Designing a minibinder for a putative Se/S carrier protein

The target, a putative Se/S carrier protein-like domain-containing protein from Thermodesulfobacteriota: MDRGFLVFENTSEVIQAEKLLAKAGWMVRVMGPPPEIQRGCDLVIEFPLIERLEIVRLLGASGLDPLEMVPVSGPLLQPVDIFQRVDYGAYLMVRAANMKICVEKATGIIVNISGGGCPDVPYLAAMLVGKKLREVPSPRDIGHTLCGYALQLAFEEITEQCSPS

The starting binder, 70 residues long: QSMFEKLMKDPIFRLFYKLMKKILKKEGKKVSKKELEEALIEFYDNFPYPAMKYTESLMKAFLNVKFKNR

Predicted structure:
Amino acid sequence: MDRGFLVFENTSEVIQAEKLLAKAGWMVRVMGPPPEIQRGCDLVIEFPLIERLEIVRLLGASGLDPLEMVPVSGPLLQPVDIFQRVDYGAYLMVRAANMKICVEKATGIIVNISGGGCPDVPYLAAMLVGKKLREVPSPRDIGHTLCGYALQLAFEEITEQCSPS
Amino acid sequence: QSMFEKLMKDPIFRLFYKLMKKILKKEGKKVSKKELEEALIEFYDNFPYPAMKYTESLMKAFLNVKFKNR
Repeated sequence: MDRGFLVFENTSEVIQAEKLLAKAGWMVRVMGPPPEIQRGCDLVIEFPLIERLEIVRLLGASGLDPLEMVPVSGPLLQPVDIFQRVDYGAYLMVRAANMKICVEKATGIIVNISGGGCPDVPYLAAMLVGKKLREVPSPRDIGHTLCGYALQLAFEEITEQCSPS
Repeated sequence: QSMFEKLMKDPIFRLFYKLMKKILKKEGKKVSKKELEEALIEFYDNFPYPAMKYTESLMKAFLNVKFKNR
């Protein structure tokens, strides 16, 4: 199940929003923001993305509009740039959510796969590192977790960035 | 026990530490002990298991970005 974070400017809004959503019957969770979330306060609300329109409508009716909604993992339900791209000259790194892939630009060879909290990383790295982007099976086909989806997104983005003219 | 001290128990992390010091010395980049430790932790987090033949060139590339004005 795809999840997201509701980001609010201050903690009082988070608390009020959680109470409202819980009263309305949604299972939501207050937690600390992932490091990728740079706006807001020390708290965010984790919620099911499939419910986002009804949740935003309910919160808006109470004047509790979030600063943003950030997808946590899995397939993107709307266009949100979740990529971080770092150009190291001869190498390019792309991150999607917690998953990172690095390639040598000149050859398209995958030089590293990493991702915090993903049990599939050693297996994915063993299957992909040292091989060319164009010659490997899709990470989605190799992995069986949401990490495989995140890596697939990074894989597709870095393949596009490393395509010759 | 600090993050750096925990990671120094990993032989791969120790290898990266020695390599990073070698690169910085060869390139004449003066960084503090704290800066070196933070850069090493960041490199290890981003590239924990690079293919061996790329490790040095990738680390050089990373350090050129990290300490561009040094």

The site lies mostly on the target's strands, where Y88, Y91, M93, C102 and V111 offer aromatic and nonpolar surface beside the polar K100, N112 and S114. The binder meets it with helix 3, helix 4 and the loop between them. Below, every residue numbered above 70 is the target's, and the rest are the binder's.

All structures and binding outcomes here are computed predictions, not measurements. Each round alters the current lead, the best design so far.

Round 1. Problem: On binder helix 3, D45 forms a salt bridge with target K100, while N46 touches M93 and hydrogen-bonds to K100, N112 and S114. Would D45→P with N46→S be expected to raise or lower binding? Solution: Lower it, most likely. No reliable bound arrangement emerges. Proline removes the charge and may distort the helix, but either substitution could be responsible.

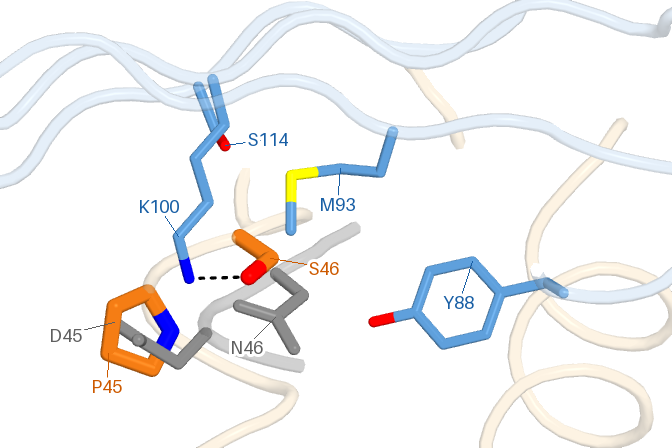
D45→P and N46→S, with old side chains in gray, new ones in orange and target Y88, M93, K100 and S114 in blue. Only one of the repeated predictions is pictured each time, with dashes for its possible hydrogen bonds; only those that persist from model to model count as bonds in the text.

Round 2. Problem: A51 in the binder's loop shares a backbone hydrogen bond with target V111. After A51→R, how well does the design bind? Solution: Probably about as well as before, so the lead stands. Arginine instead rests against V129 and hydrogen-bonds to its backbone, apparently an even trade.

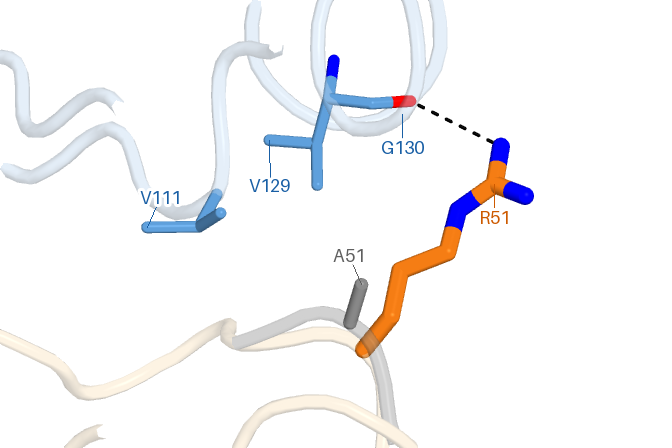
A51→R beside target V111, V129 and G130.

Round 3. Problem: Binder F47, on helix 3, nestles among target Y88, M93, C102 and N112, and L58, on helix 4, leans on Y91. What happens to affinity with F47→Y and L58→M? Solution: Predicted affinity falls. The binder's placement becomes uncertain. An added hydroxyl or a more flexible side chain could each disturb the fit.

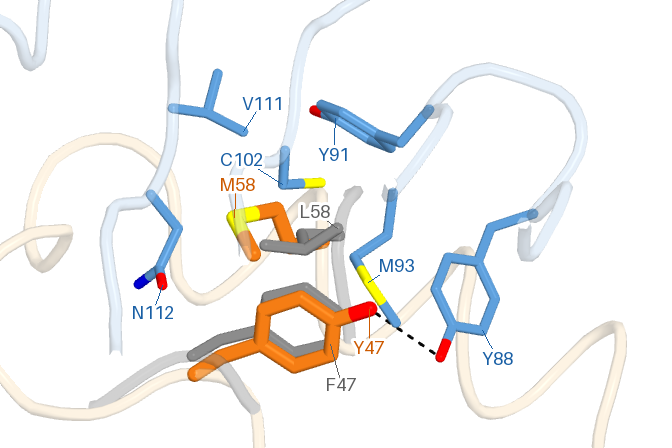
F47→Y and L58→M among target Y88, Y91, M93, C102 and N112.

Round 4. Problem: Binder P50 grazes target V111 and N112, while Y54 on helix 4 lies against I109 and V111. Do P50→T and Y54→H give the target a stronger partner? Solution: No, a predicted equivalent, and neither is kept. T50 makes a backbone hydrogen bond with N112, H54 retains only V111, and L58 reaches C102. Gains and losses may cancel.

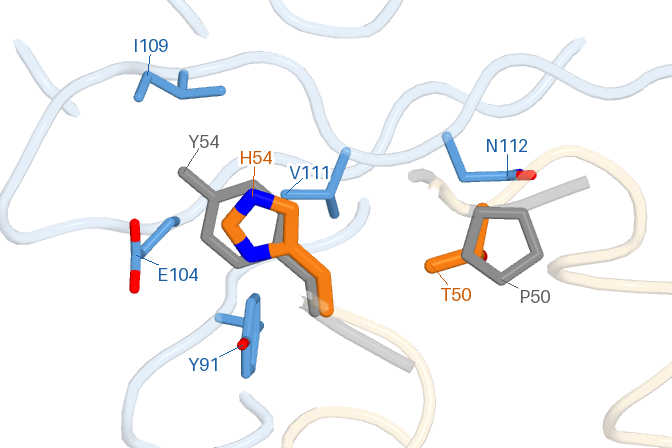
P50→T and Y54→H near target Y91, I109, V111 and N112.

Round 5. Problem: Binder D45 pairs with target K100, and L58 touches Y91. Is there any binding benefit from D45→Q with L58→W? Solution: None; the pair is a predicted liability. The model finds no convincing way to seat the binder, perhaps because of the lost charge, tryptophan's bulk or both.

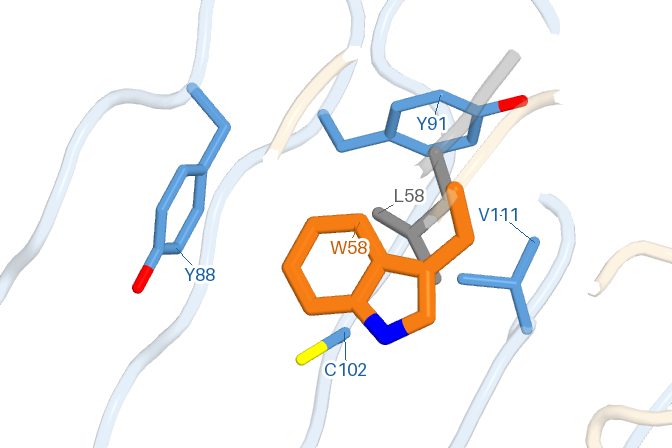
L58→W beside target Y88, Y91, C102 and V111.

Round 6. Problem: M59 on binder helix 4 makes no consistent contact with the target. Should we expect M59→V to raise or lower binding? Solution: Raise it, most likely, and this variant becomes the current lead. Valine has no regular partner on the target either, so contacts do not explain the gain.

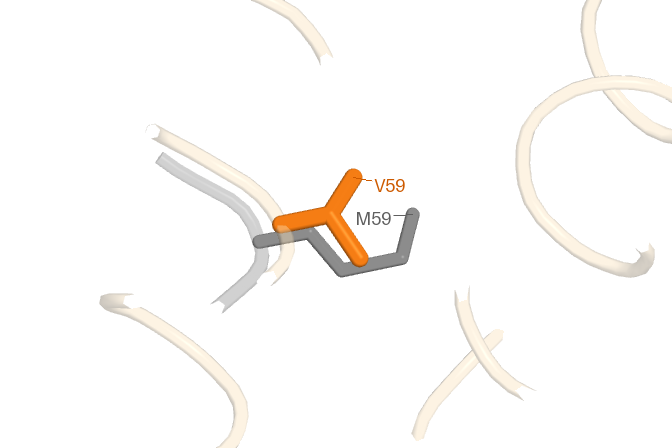
M59→V, with no target residue near enough to draw.

Round 7. Problem: In the current lead, Y54 touches target Y91, E104, I109 and V111. How well does the binder hold after Y54→Q? Solution: Probably about as well as before, and tyrosine stays. Glutamine keeps Y91 and V111, while binder A51 settles against V111, which may offset the lost contacts.

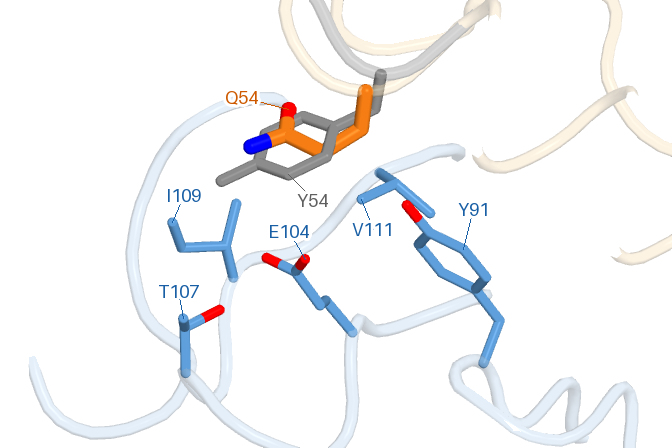
Y54→Q near target Y91, E104, I109 and V111.

Round 8. Problem: Binder F47 sits among target Y88, M93, C102 and N112, and loop residue P48 rests on S114. What do F47→Y and P48→K do to affinity? Solution: Computed affinity falls. Y47 keeps those neighbours and adds a hydrogen bond to Y88, while K48 only brushes N112 and S114. The new bond may not repay the cost of burying a hydroxyl or loosening the loop's packing.

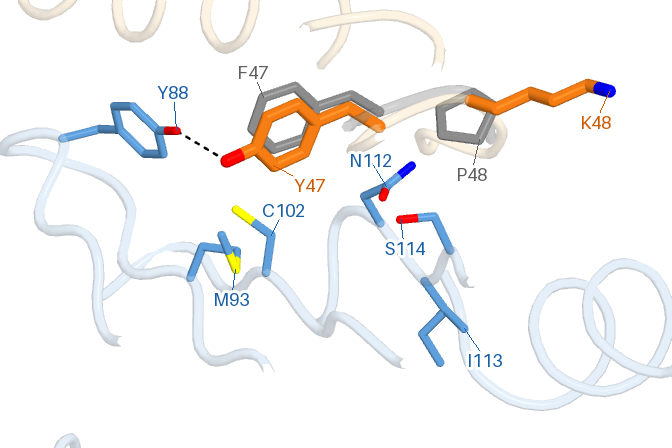
F47→Y and P48→K with target Y88, M93, C102, N112 and S114.

Round 9. Problem: Binder P48 meets target S114, and P50 skims V111, N112 and V129. Does P48→M with P50→L make a stronger partner? Solution: No, a far weaker one is predicted, with no dependable binding geometry. Replacing both prolines with larger, flexible residues may upset the loop's shape.

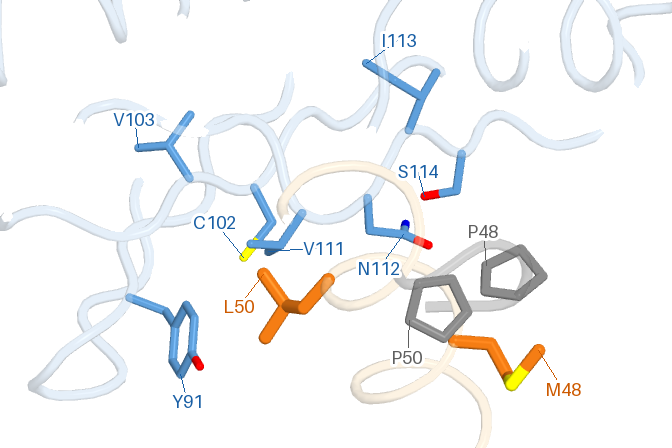
P48→M and P50→L, overlaid on the earlier design's pose, near target V111, N112 and S114.

Round 10. Problem: Binder N46 hydrogen-bonds to target K100 and has backbone hydrogen bonds with N112 and S114. Does binding benefit from N46→M? Solution: No, it is a large predicted liability in this lead. The complex is no longer well defined. Methionine's side chain cannot replace the amide's bond to K100, on which this arrangement may depend.

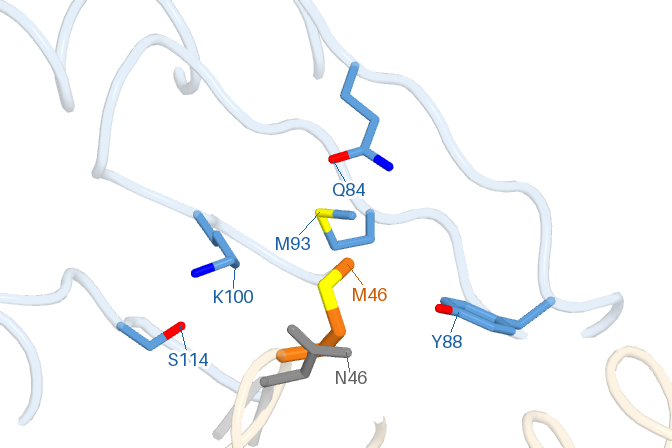
N46→M beside target Y88, M93, K100 and S114.

Round 11. Problem: Binder D45 and N46 both engage target K100, and N46 also bonds with N112 and S114. Would D45→Y with N46→Y be expected to raise or lower binding? Solution: Lower it, most likely by a lot. The binder finds no clear position. Two bulky rings plausibly crowd this polar spot while removing the salt bridge.

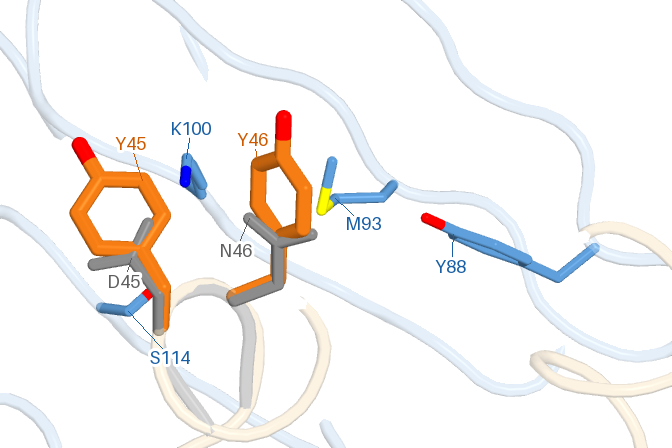
D45→Y and N46→Y, overlaid on the earlier design's pose, with target Y88, M93, K100 and S114.

Round 12. Problem: Binder P48 sits against target S114. After P48→G, how well does the design bind? Solution: Probably far better than before, and it becomes the current lead. Glycine hardly meets S114, but F47 gains a backbone hydrogen bond with N112, Y54 reaches V129 and L58 reaches N112. The D45 salt bridge disappears, as do N46's bonds to K100 and N112. Glycine's backbone freedom may let both helices settle more favorably.

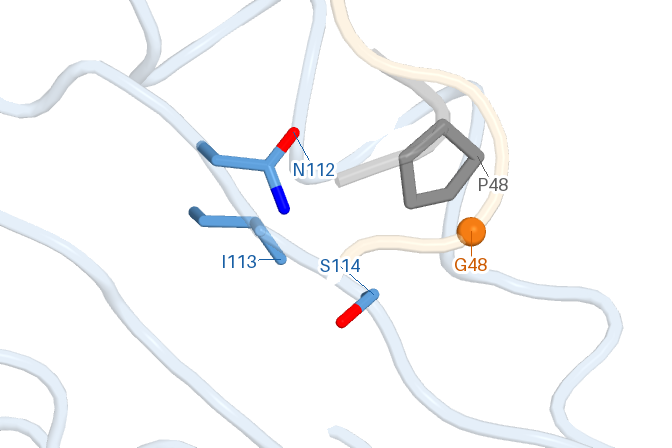
P48→G beside target N112, I113 and S114.

Round 13. Problem: Binder F47 now bonds with target N112 on top of its earlier packing, and L58 touches Y91 and N112. What happens to affinity with F47→Y and L58→T? Solution: Modelled affinity falls sharply, and no trustworthy complex results. Both substitutions put hydroxyls where nonpolar side chains were packed, so either could hurt.

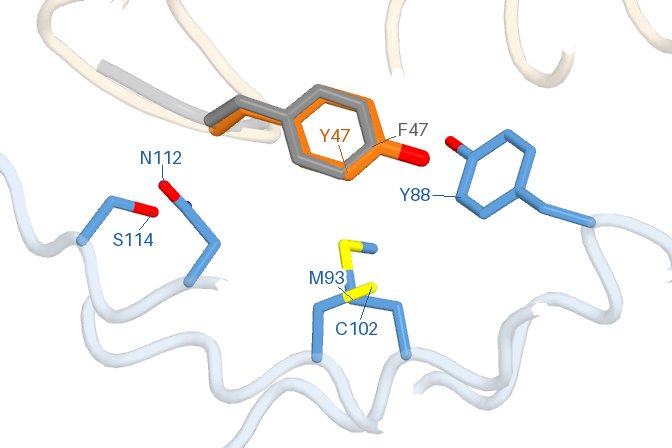
F47→Y, overlaid on the earlier design's pose, among target Y88, M93, C102 and N112.

Round 14. Problem: Binder F47 contacts target Y88, M93, C102 and N112. Does F47→Y alone give the target a stronger partner? Solution: No, a far weaker one in the prediction, with its placement unresolved. The hydroxyl is the only difference, suggesting that this largely nonpolar patch accommodates it poorly, even though it can find a hydrogen bond, as in round 8.

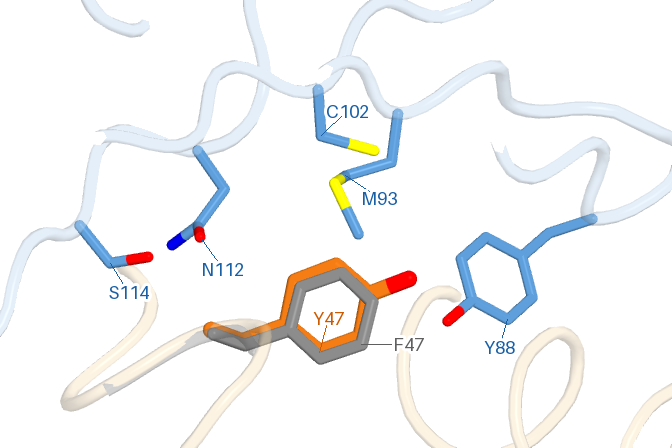
F47→Y with target Y88, M93, C102, N112 and S114.

Round 15. Problem: Y49 in the binder's loop only grazes target N112. Any binding benefit from Y49→F? Solution: No predicted benefit and no harm, so the lead is unchanged. F49 has no lasting target contact, P50 meets N112, and L58 shifts from N112 to V111. This hydroxyl seems to contribute little.

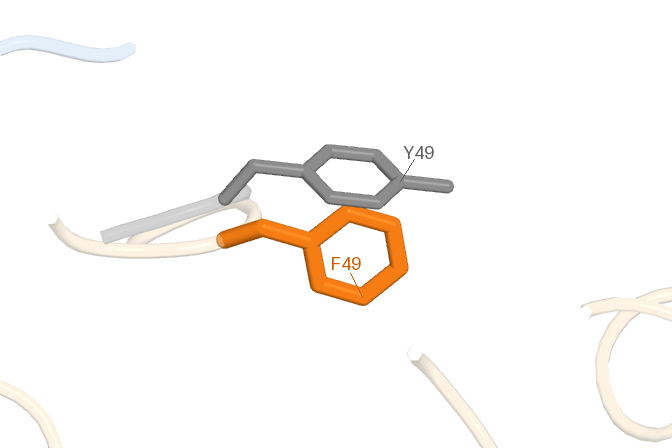
Y49→F, with no target residue close enough to show.

Round 16. Problem: Binder Y54 lies across target V111, V129 and G130. Is Y54→H expected to raise or lower binding? Solution: Lower it, most likely. Histidine retains only V111, while P50 gains N112 and L58 trades N112 for V111. Smaller residues are tolerated here in earlier leads, so tyrosine's reach may matter more now that it extends to the target's loop.

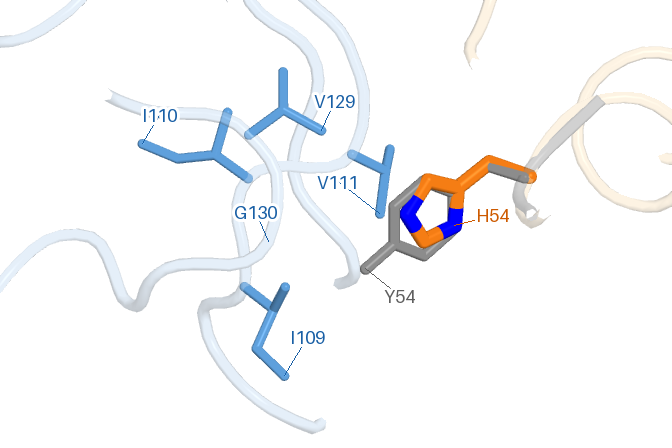
Y54→H near target V111, V129 and G130.

Round 17. Problem: Binder L58 presses against target Y91 and N112. How well does the design bind after L58→V? Solution: Probably less well than before. Valine loses both contacts and merely brushes V111, so it is likely too short to span the gap.

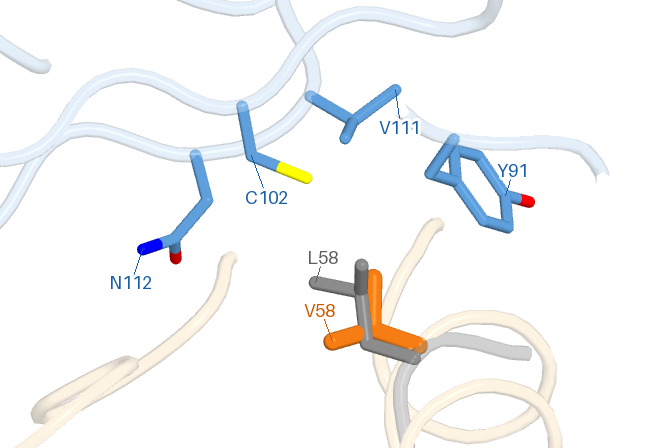
L58→V beside target Y91, C102, V111 and N112.

Round 18. Problem: Binder G48 makes only glancing contact with target S114. How does affinity respond to G48→S? Solution: Predicted affinity falls. S48, N46 and Y49 form backbone hydrogen bonds with N112, and D45 swaps its backbone bond with K100 for the salt bridge. However, F47 loses its bond with N112 and Y54 leaves V129. The interface appears to slip back toward its earlier, less favorable arrangement.

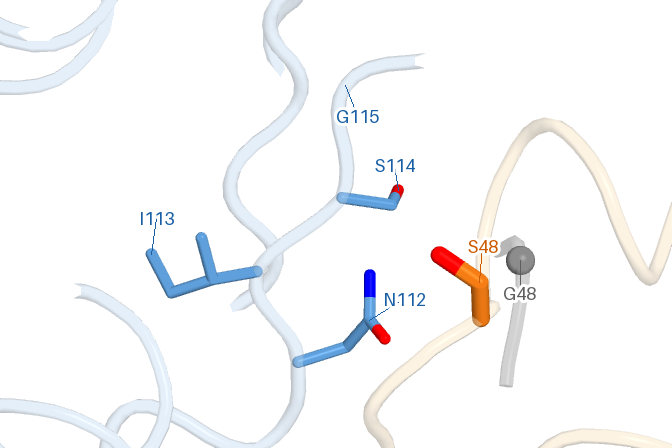
G48→S near target N112, I113, S114 and G115.

Round 19. Problem: Binder N46 touches target M93 and has a backbone hydrogen bond with S114, while A51 has no consistent contact. Do N46→M and A51→N make a stronger partner? Solution: Yes, a stronger one is predicted, and both are kept. M46 preserves those contacts, and N51 lightly touches N112 and V129. Unlike in round 10, position 46 has no bond to K100 to lose, which may let a nonpolar side chain suit M93. Neither substitution can be credited alone.

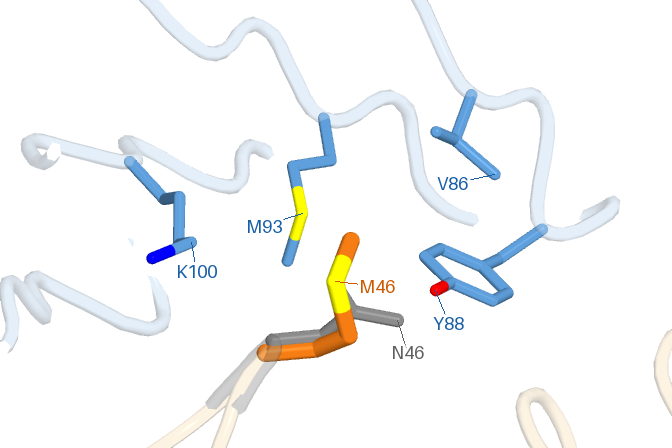
N46→M beside target V86, Y88, M93 and K100.

The best design overall carries M59→V, P48→G, N46→M and A51→N. It has a confidently modelled interface and is predicted to bind far better than the start.

Its sequence: QSMFEKLMKDPIFRLFYKLMKKILKKEGKKVSKKELEEALIEFYDMFGYPNMKYTESLVKAFLNVKFKNR

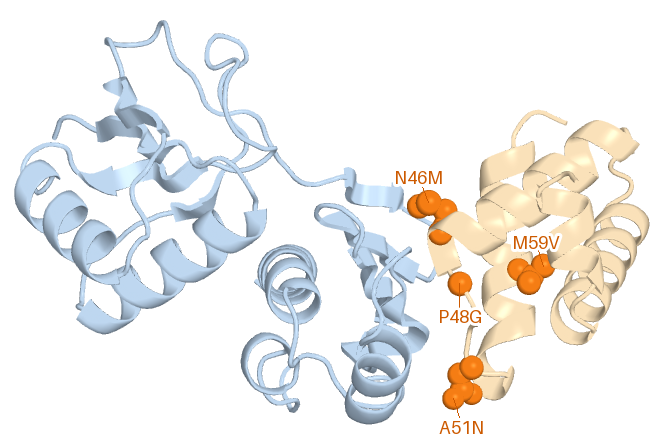
The whole final complex, with the target in pale blue, the binder in pale orange and side chains that differ from the start as orange spheres.

What does this target want? The predictions favor phenylalanine at binder position 47 against target Y88, M93, C102 and N112, leucine at 58 reaching Y91 and N112, and tyrosine at 54 spanning V111 and V129. Along helix 4, S57 hydrogen-bonds to Y91, A61 rests on the same ring, and F62 and V65 cover Y88, although no round tests these four.

They also favor glycine at 48, apparently for the backbone arrangement it allows, even at the cost of a salt bridge. With that glycine present, D45 holds K100 through a backbone hydrogen bond, and methionine at 46 is favored together with asparagine at 51. Valine at 59 helps for reasons the contacts do not reveal.

The predictions argue against tyrosine at 47, the shorter valine at 58, proline or serine at 48, and histidine at 54 once the glycine is in place. They also disfavor the replacements tried at 45 and 46 while those side chains still engage K100, so each substitution is best judged in the design that will carry it.